# Designing a minibinder for a STAS domain protein

The target is a STAS domain-containing protein from an Anaerolineales bacterium. Its binding site consists of two largely hydrophobic helical stretches and their neighbouring loops.

Target sequence: MPDETNSRVIWHDDGYIEMTFFGLQSAERLAELIAQAKDMAAAQEQHVNLLIDARRGRVGRDARSFSQMLSVGWVKNLRHVIILISADPLNTEGARESGLIISVLTAALRLRPIYESDETAARTLAASQ

Starting binder, 63 residues in four helices: GLTKEQYIELFAELVEEYFEDRGVDPEDTAFVVDLIRDNPDEIVRDPVLSRAFRVLRAERAAR

Predicted structure:
């Protein structure tokens, strides 16, 4: 089964940052992924979107993981944060835990994460201006 | 200055107020409030969270 070592951050060909979680992210692994996403955003002069694919992975409920996710909100040129969650009703706990962590972004940092369970819709929005 | 206990309770209060104003699900709000209350030493020490605290406090004062 895929785990946190399979989690990744890439610059998607359609011009957005794609972060994919597998399994439960340790705070250390999450920090590495967040740093990579921040570096990618910093490399761009324009605003960029971030797609977080949380269908097969989640973040921890600890204070360090909370701080790491909240730090995404300090990325100055971040426009949309899209959270791709599982459509499988039997797999709602992982999606909910990721949503709970990211809800802080909405309130504290003036980002409004967008939840999508349809992969095509999520990727279309991530590719938009 | 605030004591650690005062800081934590004020931070939790600011989060609760701000999340409710933004329409955050009460269950999500409770989760974050509990995390703040349950981890006082980590919360007080963390520079990202200290910045969030100051932003929230300034926003309340500006209303």
């Amino acid at each position: 089964m895929p785990d946190e070592t399979n989690s990744r951050v890439i610059w998607h060909d359609d011009g957005y940052i794609e972060m994919t979680f597998f399994g439960l992210q340790s705070a250390e692994r999450l920090a590495e992924l967040i740093a990579q996403a921040k570096d990618m955003a910093a490399a761009q002069e324009q605003h960029v979107n971030l797609l977080i694919d949380a269908r097969r992975g989640r973040v921890g409920r600890d204070a360090r993981s909370f701080s790491q996710m909240l730090s995404v909100g300090w990325v100055k040129n971040l426009r949309h944060v899209i959270i791709l969650i599982s459509a499988d009703p039997l797999n709602t706990e992982g999606a909910r835990e990721s949503g709970l962590i990211i809800s802080v972004l909405t309130a504290a940092l003036r980002l409004r994460p967008i939840y999508e369970s349809d992969e095509t819709a999520a990727r279309t929005l991530a590719a938009s201006q | 200055g605030l004591t650690k206990e005062q800081y934590i309770e004020l931070f939790a209060e600011l989060v609760e107020e701000y999340f409710e104003d933004r329409g955050v699900d009460p269950e999500d709000t409770a989760f974050v409030v509990d995390l703040i209350r349950d981890n006082p030493d980590e919360i007080v020490r963390d520079p990202v969270l200290s910045r969030a605290f100051r932003v929230l406090r300034a926003e309340r004062a500006a209303r």

One stretch of the target presents Ala63, Phe66, Ser67, Leu70, Ser71 and Trp74, and the other runs from Leu100 to Ala108. The loops add Arg61, Asp62 and Leu109 through Arg112.

All structures and binding changes here are computed by a model, not measured. Each trial is compared with the parent sequence, the best design up to that point. Replacements are always in the binder, and the residues they contact belong to the target.

## The central helix and its flanks

Trial 1. Binder Phe31, in helix 2, rests against target Arg61, Leu100 and Ile101. What is the predicted verdict on F31W?

Result: Strongly beneficial, and this becomes the parent sequence. Trp31 keeps Arg61 and Leu100 but drops Ile101, while binder Asn39 loses Ala63. The larger ring may cover this patch better, though the contacts alone do not explain the gain.

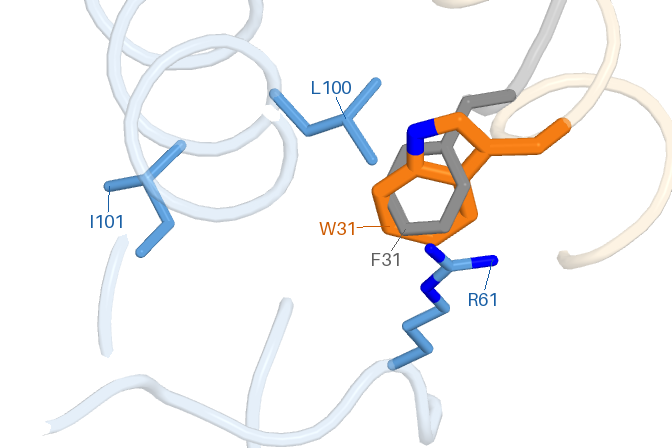
F31W beside Arg61, Leu100 and Ile101, with the old side chain gray, the new one orange and target residues blue. In every panel, a dashed line is a polar contact in that particular model; the description keeps to bonds found in a majority of the models.

Trial 2. Binder Arg22 hydrogen-bonds to the Thr106 backbone, close to the like-charged Arg112. Val55 grazes Ala108, Leu56 grazes Ala107, and Glu59 has no lasting partner. Would R22D/V55F/L56I/E59A make the modelled complex more or less stable?

Result: Much less stable. Asp22 forms a salt bridge with Arg112 and Phe55 meets Trp74, Ala108 and Leu109, while Ile56 and Ala59 make no lasting contact. The lost backbone hydrogen bond may outweigh these additions, but no single replacement can be blamed.

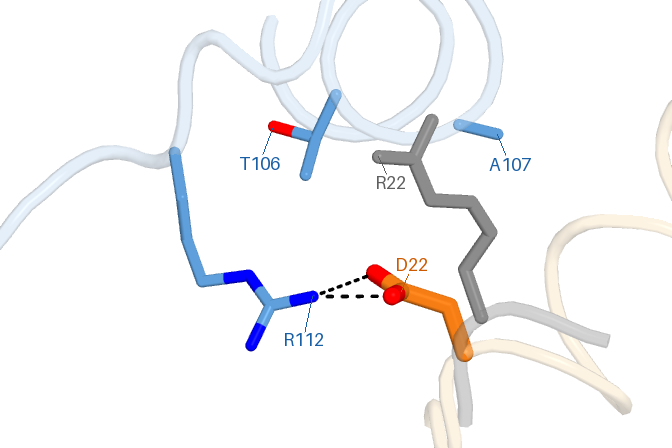
R22D with target Thr106, Ala107 and Arg112.

Trial 3. Binder Trp31 lies against Arg61 and Leu100, Arg51 leans on Trp74, Val55 brushes Ala108, and Asn39 has no regular partner. How does W31F/N39Y/R51E/V55E affect the predicted thermodynamic favourability of binding?

Result: It falls sharply, and the binder cannot be placed reliably. Besides undoing the earlier gain, this puts two negative charges near a hydrophobic surface, which is probably costly.

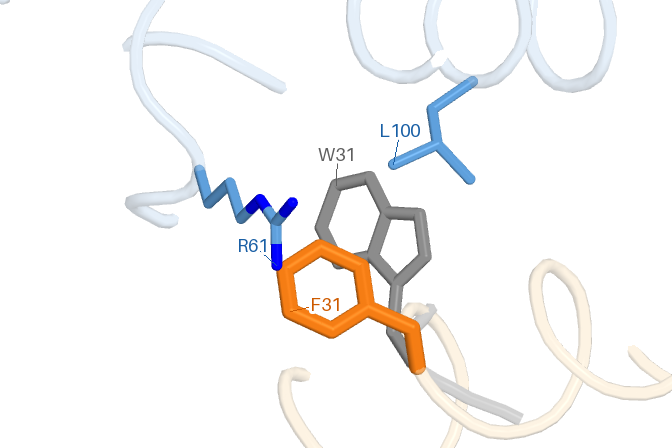
W31F, overlaid on the parent's pose, with target Arg61 and Leu100.

Trial 4. Binder Asp46, in the loop before helix 4, hydrogen-bonds to Ser67. What is the computed verdict on D46S?

Result: Strongly detrimental, with no dependable binding geometry. Serine is shorter and uncharged, so it may be unable to hold Ser67 or organise the loop as aspartate does.

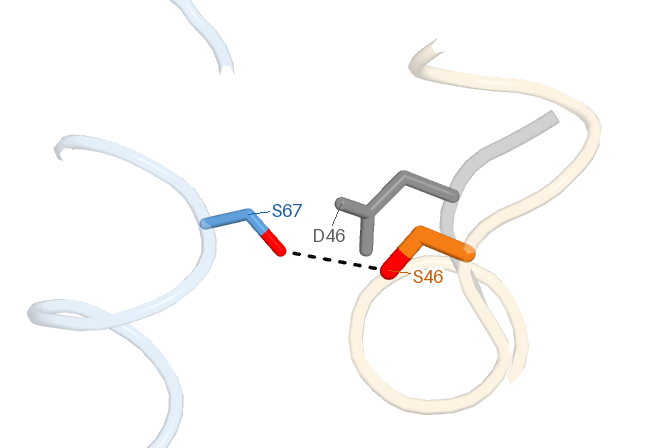
D46S beside target Ser67.

## Across the hydrophobic face

Trial 5. Binder Phe19 contacts Val104 and Ala107, Trp31 contacts Arg61 and Leu100, Val32 meets Phe66, and Val48 spans Leu70, Ser71 and Trp74. With F19M/W31D/V32W/V48L, is the complex expected to be more or less stable?

Result: Far less stable, and its arrangement is uncertain. Trading the ring at 31 for a small charge and crowding position 32 are both plausible causes.

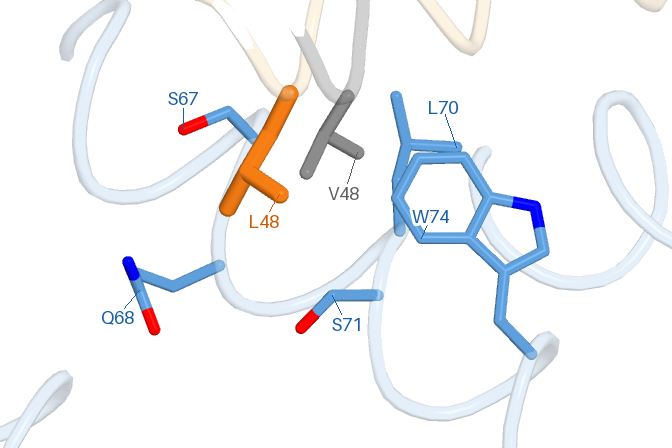
V48L among target Ser67, Gln68, Leu70, Ser71 and Trp74.

Trial 6. Binder Phe19 sits on Val104 and Ala107, and Glu27 forms a salt bridge with Arg96. Leu35 nestles against Asp62, Ala63 and Phe66, while Glu42 touches Ala63. What does F19V/E27I/L35F/E42N do to the computed favourability of binding?

Result: It drops steeply, leaving no trustworthy pose. Isoleucine cannot keep the salt bridge and phenylalanine may be too bulky at 35, though these effects cannot be separated.

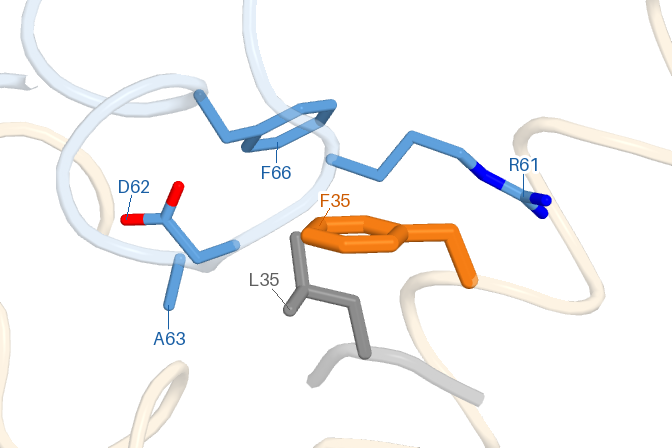
L35F with target Arg61, Asp62, Ala63 and Phe66.

Trial 7. Binder Phe19 again starts on Val104 and Ala107, Glu42 on Ala63 and Arg51 on Trp74, with Leu56 just reaching Ala107. What is the modelled verdict on F19I/E42D/R51K/L56Y?

Result: Beneficial, and all four replacements enter the parent sequence. Ile19 retains Ala107, Asp42 only skims Ala63, and Lys51 stays on Trp74. Tyr56 hydrogen-bonds to the backbone of Ala107 and Ala108, which a leucine side chain cannot do.

Elsewhere, binder Arg22 gains a hydrogen bond to the Leu109 backbone, Trp31 reaches Val104, and Leu35 reaches Arg61. The added backbone bonds may explain the gain, but the credit belongs to the set.

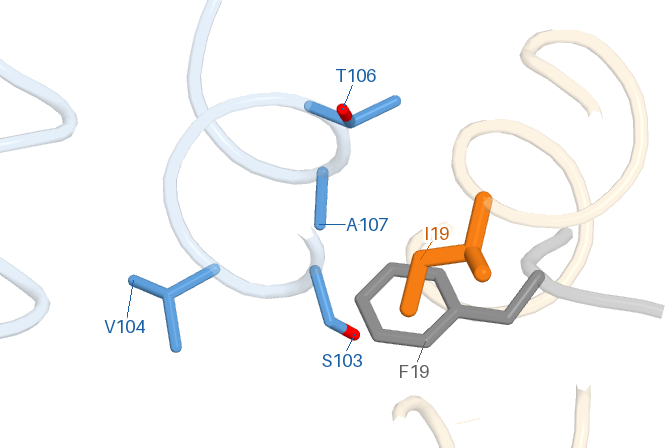
F19I with target Ser103, Val104, Thr106 and Ala107.

Trial 8. Binder Val55, in helix 4, now rests on Trp74. Would V55L leave the predicted complex more or less stable?

Result: Less stable. Leu55 still touches Trp74, but binder Val48 loses Leu70. The longer side chain may nudge helix 4 out of its close fit.

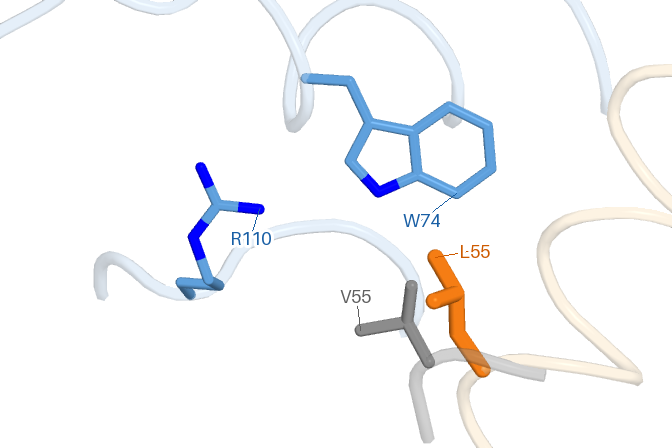
V55L with target Trp74 and Arg110.

## Polar contacts and their neighbours

Trial 9. Binder Ile19 touches Ala107, Asp21 grazes Arg112, Leu35 sits among Arg61, Asp62, Ala63 and Phe66, and Asp46 bonds to Ser67. How does the expected favourability of binding respond to I19D/D21Y/L35A/D46S?

Result: It goes far down, and the binder's position becomes unclear. D46S is already damaging alone, and stripping hydrophobic surface from 19 and 35 probably adds to the harm.

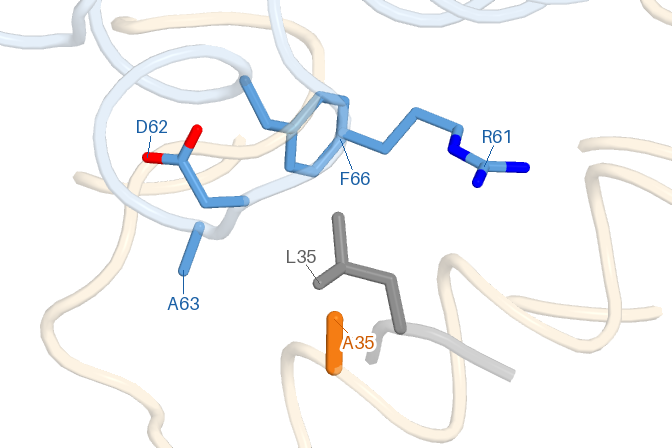
L35A, overlaid on the parent's pose, with target Arg61, Asp62, Ala63 and Phe66.

Trial 10. Binder Asp46 still holds its hydrogen bond to Ser67. What is the predicted verdict on D46N?

Result: Highly detrimental, with no reliable placement. Asparagine is about the same size as aspartate and can form hydrogen bonds. Together with the serine result, this suggests that the charged carboxylate itself matters.

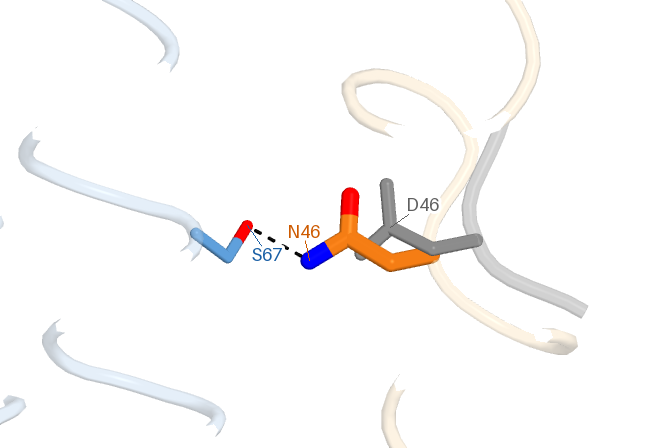
D46N beside target Ser67.

Trial 11. Binder Phe11 contacts Phe66 and Ile19 contacts Ala107. Arg22 lies along Thr106 and Arg112, bonding to the backbone of Thr106, Leu109 and Arg110. Asp28 touches Leu100 and shares a backbone hydrogen bond with Ser103. Does F11E/I19H/R22D/D28H make the computed complex more or less stable?

Result: Much less stable, without a convincing pose. Aspartate cannot donate arginine's hydrogen bonds, and positions 11 and 19 become polar where they face hydrophobic partners. Any of these could contribute.

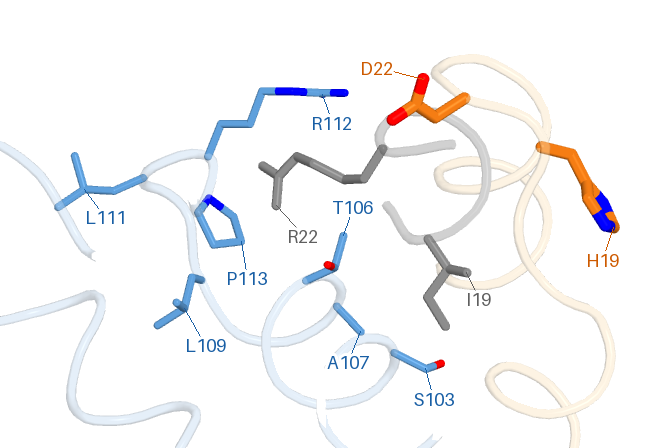
R22D and I19H, overlaid on the parent's pose, with target Ser103, Thr106, Ala107, Leu109, Leu111, Arg112 and Pro113.

Trial 12. Binder Asp21 lightly touches Arg112, and Asp46 bonds to Ser67. How is the modelled favourability of binding affected by D21E/D46E?

Result: It declines greatly, and the docking is uncertain. Both charges survive, so side-chain length is the likely problem. Position 46 is the stronger suspect given its earlier sensitivity, although D21E may share the blame.

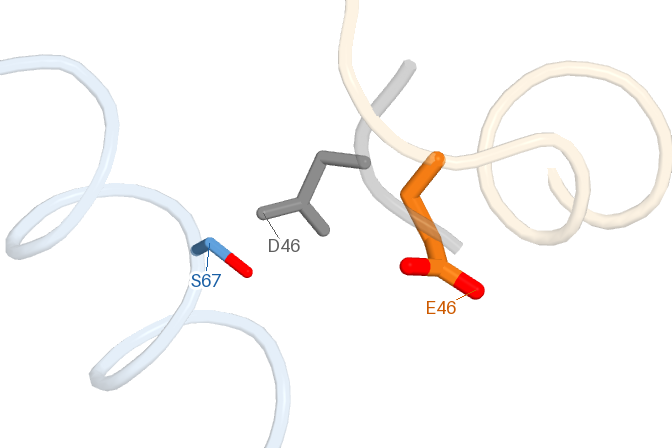
D46E, overlaid on the parent's pose, beside target Ser67.

## Side chains around Phe66 and Ala107

Trial 13. Binder Val15 skims Phe66 and Ala107, and Leu35 contacts Arg61, Asp62, Ala63 and Phe66. Lys51 leans on Trp74, while Tyr56 bonds to the Ala107 and Ala108 backbone. What verdict is expected for V15L/L35I/K51I/Y56I?

Result: Strongly detrimental, with no clear binding mode. Ile56 lacks tyrosine's hydroxyl, and isoleucine's earlier branch point may fit poorly at 35. Hydrophobic character alone seems insufficient.

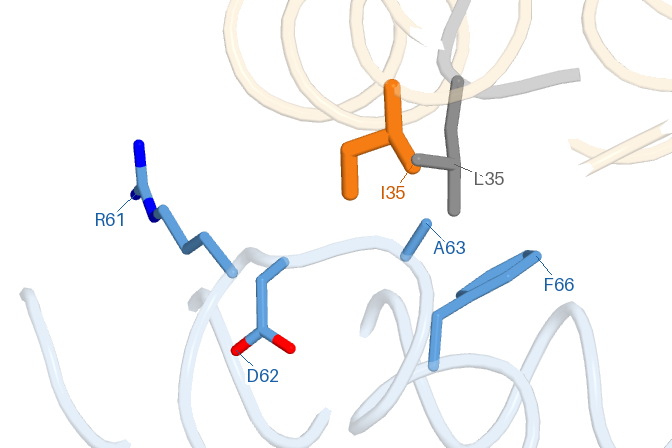
L35I with target Arg61, Asp62, Ala63 and Phe66.

Trial 14. Binder Tyr18 brushes Thr106, Ala107 and Leu109, and Val24 rests on Thr106. Leu35 occupies its patch from Arg61 to Phe66, and Glu59 has no lasting partner. Is the complex predicted to be more or less stable with Y18L/V24I/L35E/E59K?

Result: Far less stable, and the model cannot settle on an arrangement. Glu35 would bring a negative charge against Phe66 and near Asp62, a plausible but untested cause.

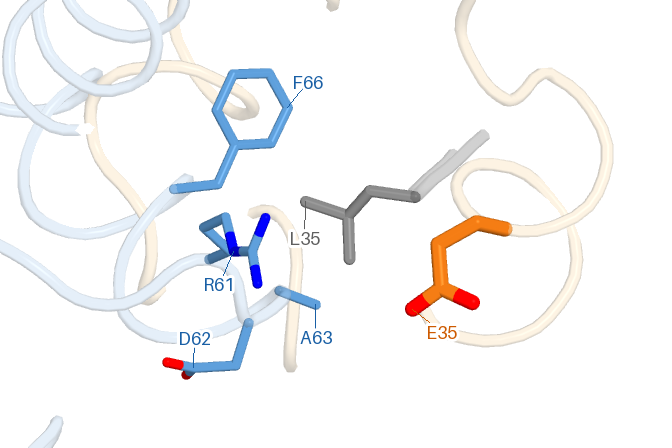
L35E, overlaid on the parent's pose, with target Arg61, Asp62, Ala63 and Phe66.

Trial 15. Binder Ile19, in helix 1, sits against Ala107. What happens to the computed favourability of binding with I19M?

Result: It goes down sharply. Met19 keeps Ala107 and adds Ser103, so the contacts do not explain the loss. Methionine's flexibility may be a drawback where the stiffer isoleucine and phenylalanine are accommodated.

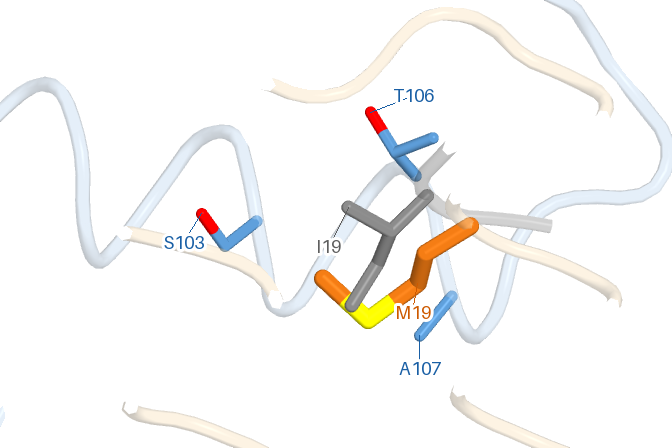
I19M with target Ser103, Thr106 and Ala107.

Trial 16. Binder Val32, in helix 2, now contacts Val104. What is the modelled verdict on V32F?

Result: Very detrimental, leaving no credible pose. There is probably too little room for a ring, which also fits the poor showing of the set containing V32W.

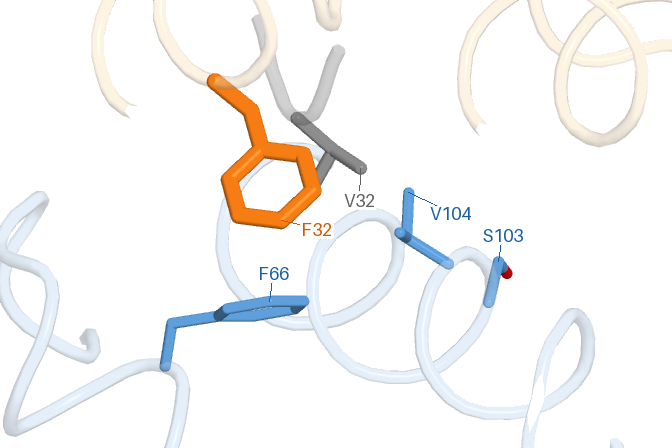
V32F with target Phe66, Ser103 and Val104.

Trial 17. Binder Val15, in helix 1, only just reaches Phe66 and Ala107, and Lys51 lies on Trp74. Would V15F/K51R make the predicted complex more or less stable?

Result: More stable, and both replacements are kept. Phe15 settles against Phe66 and Ala108, while Arg51 maintains the Trp74 contact. The ring may fill space that valine leaves open, and arginine may stack better on tryptophan, but neither is tested alone.

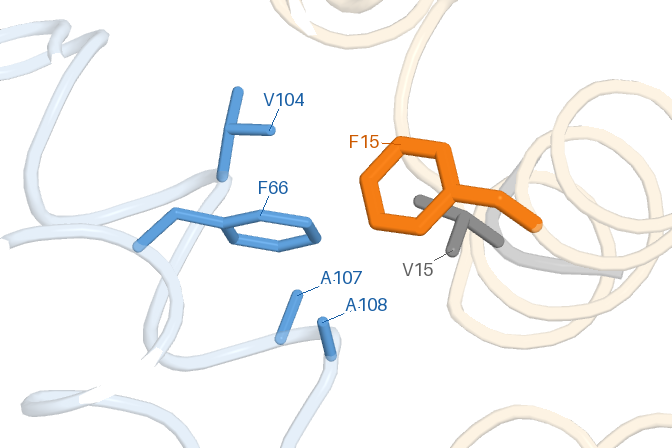
V15F with target Phe66, Val104, Ala107 and Ala108.

## What the target asks of a binder

The best design comes from trial 17 and is predicted to bind far better than the start, with a confidently modelled interface. It carries V15F/F19I/F31W/E42D/L56Y, with position 51 back to arginine.

Final binder: GLTKEQYIELFAELFEEYIEDRGVDPEDTAWVVDLIRDNPDDIVRDPVLSRAFRVYRAERAAR

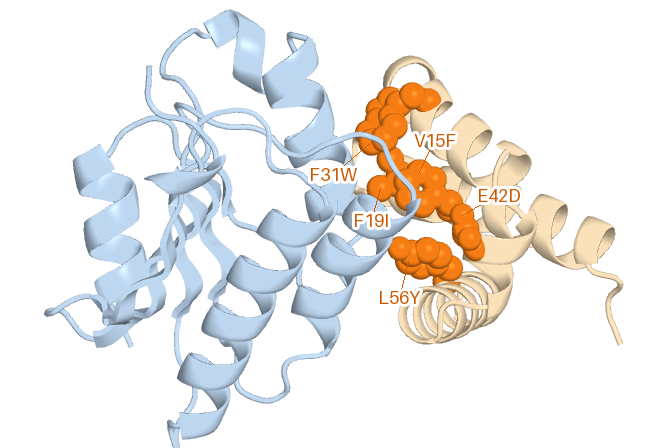
The final complex, with the target pale blue, the binder pale orange and side chains that differ from the start as orange spheres.

The predictions favor a closely fitted hydrophobic centre. Binder Trp31, the clearest single gain, finally covers target Arg61, Ile101, Val104 and Leu105. Binder Phe15, a small Val32 and Leu35 surround target Phe66, while Ile19 meets Ala107 and Ala108. Binder Val48 and Arg51 lie against target Trp74, and valine is preferred to leucine at nearby position 55.

Around this centre, they favor aspartate at binder position 46 for target Ser67. They also favor hydrogen-bond donors, binder Arg22 and Tyr56, for the target backbone from Ala107 to Arg110, although that evidence comes from combined replacements.

The single replacements argue against serine or asparagine at binder position 46, methionine at 19, phenylalanine at 32 and leucine at 55. Less directly, the combined trials argue against putting acidic side chains on the hydrophobic face, altering Leu35, or giving up Arg22's backbone bonds for a salt bridge.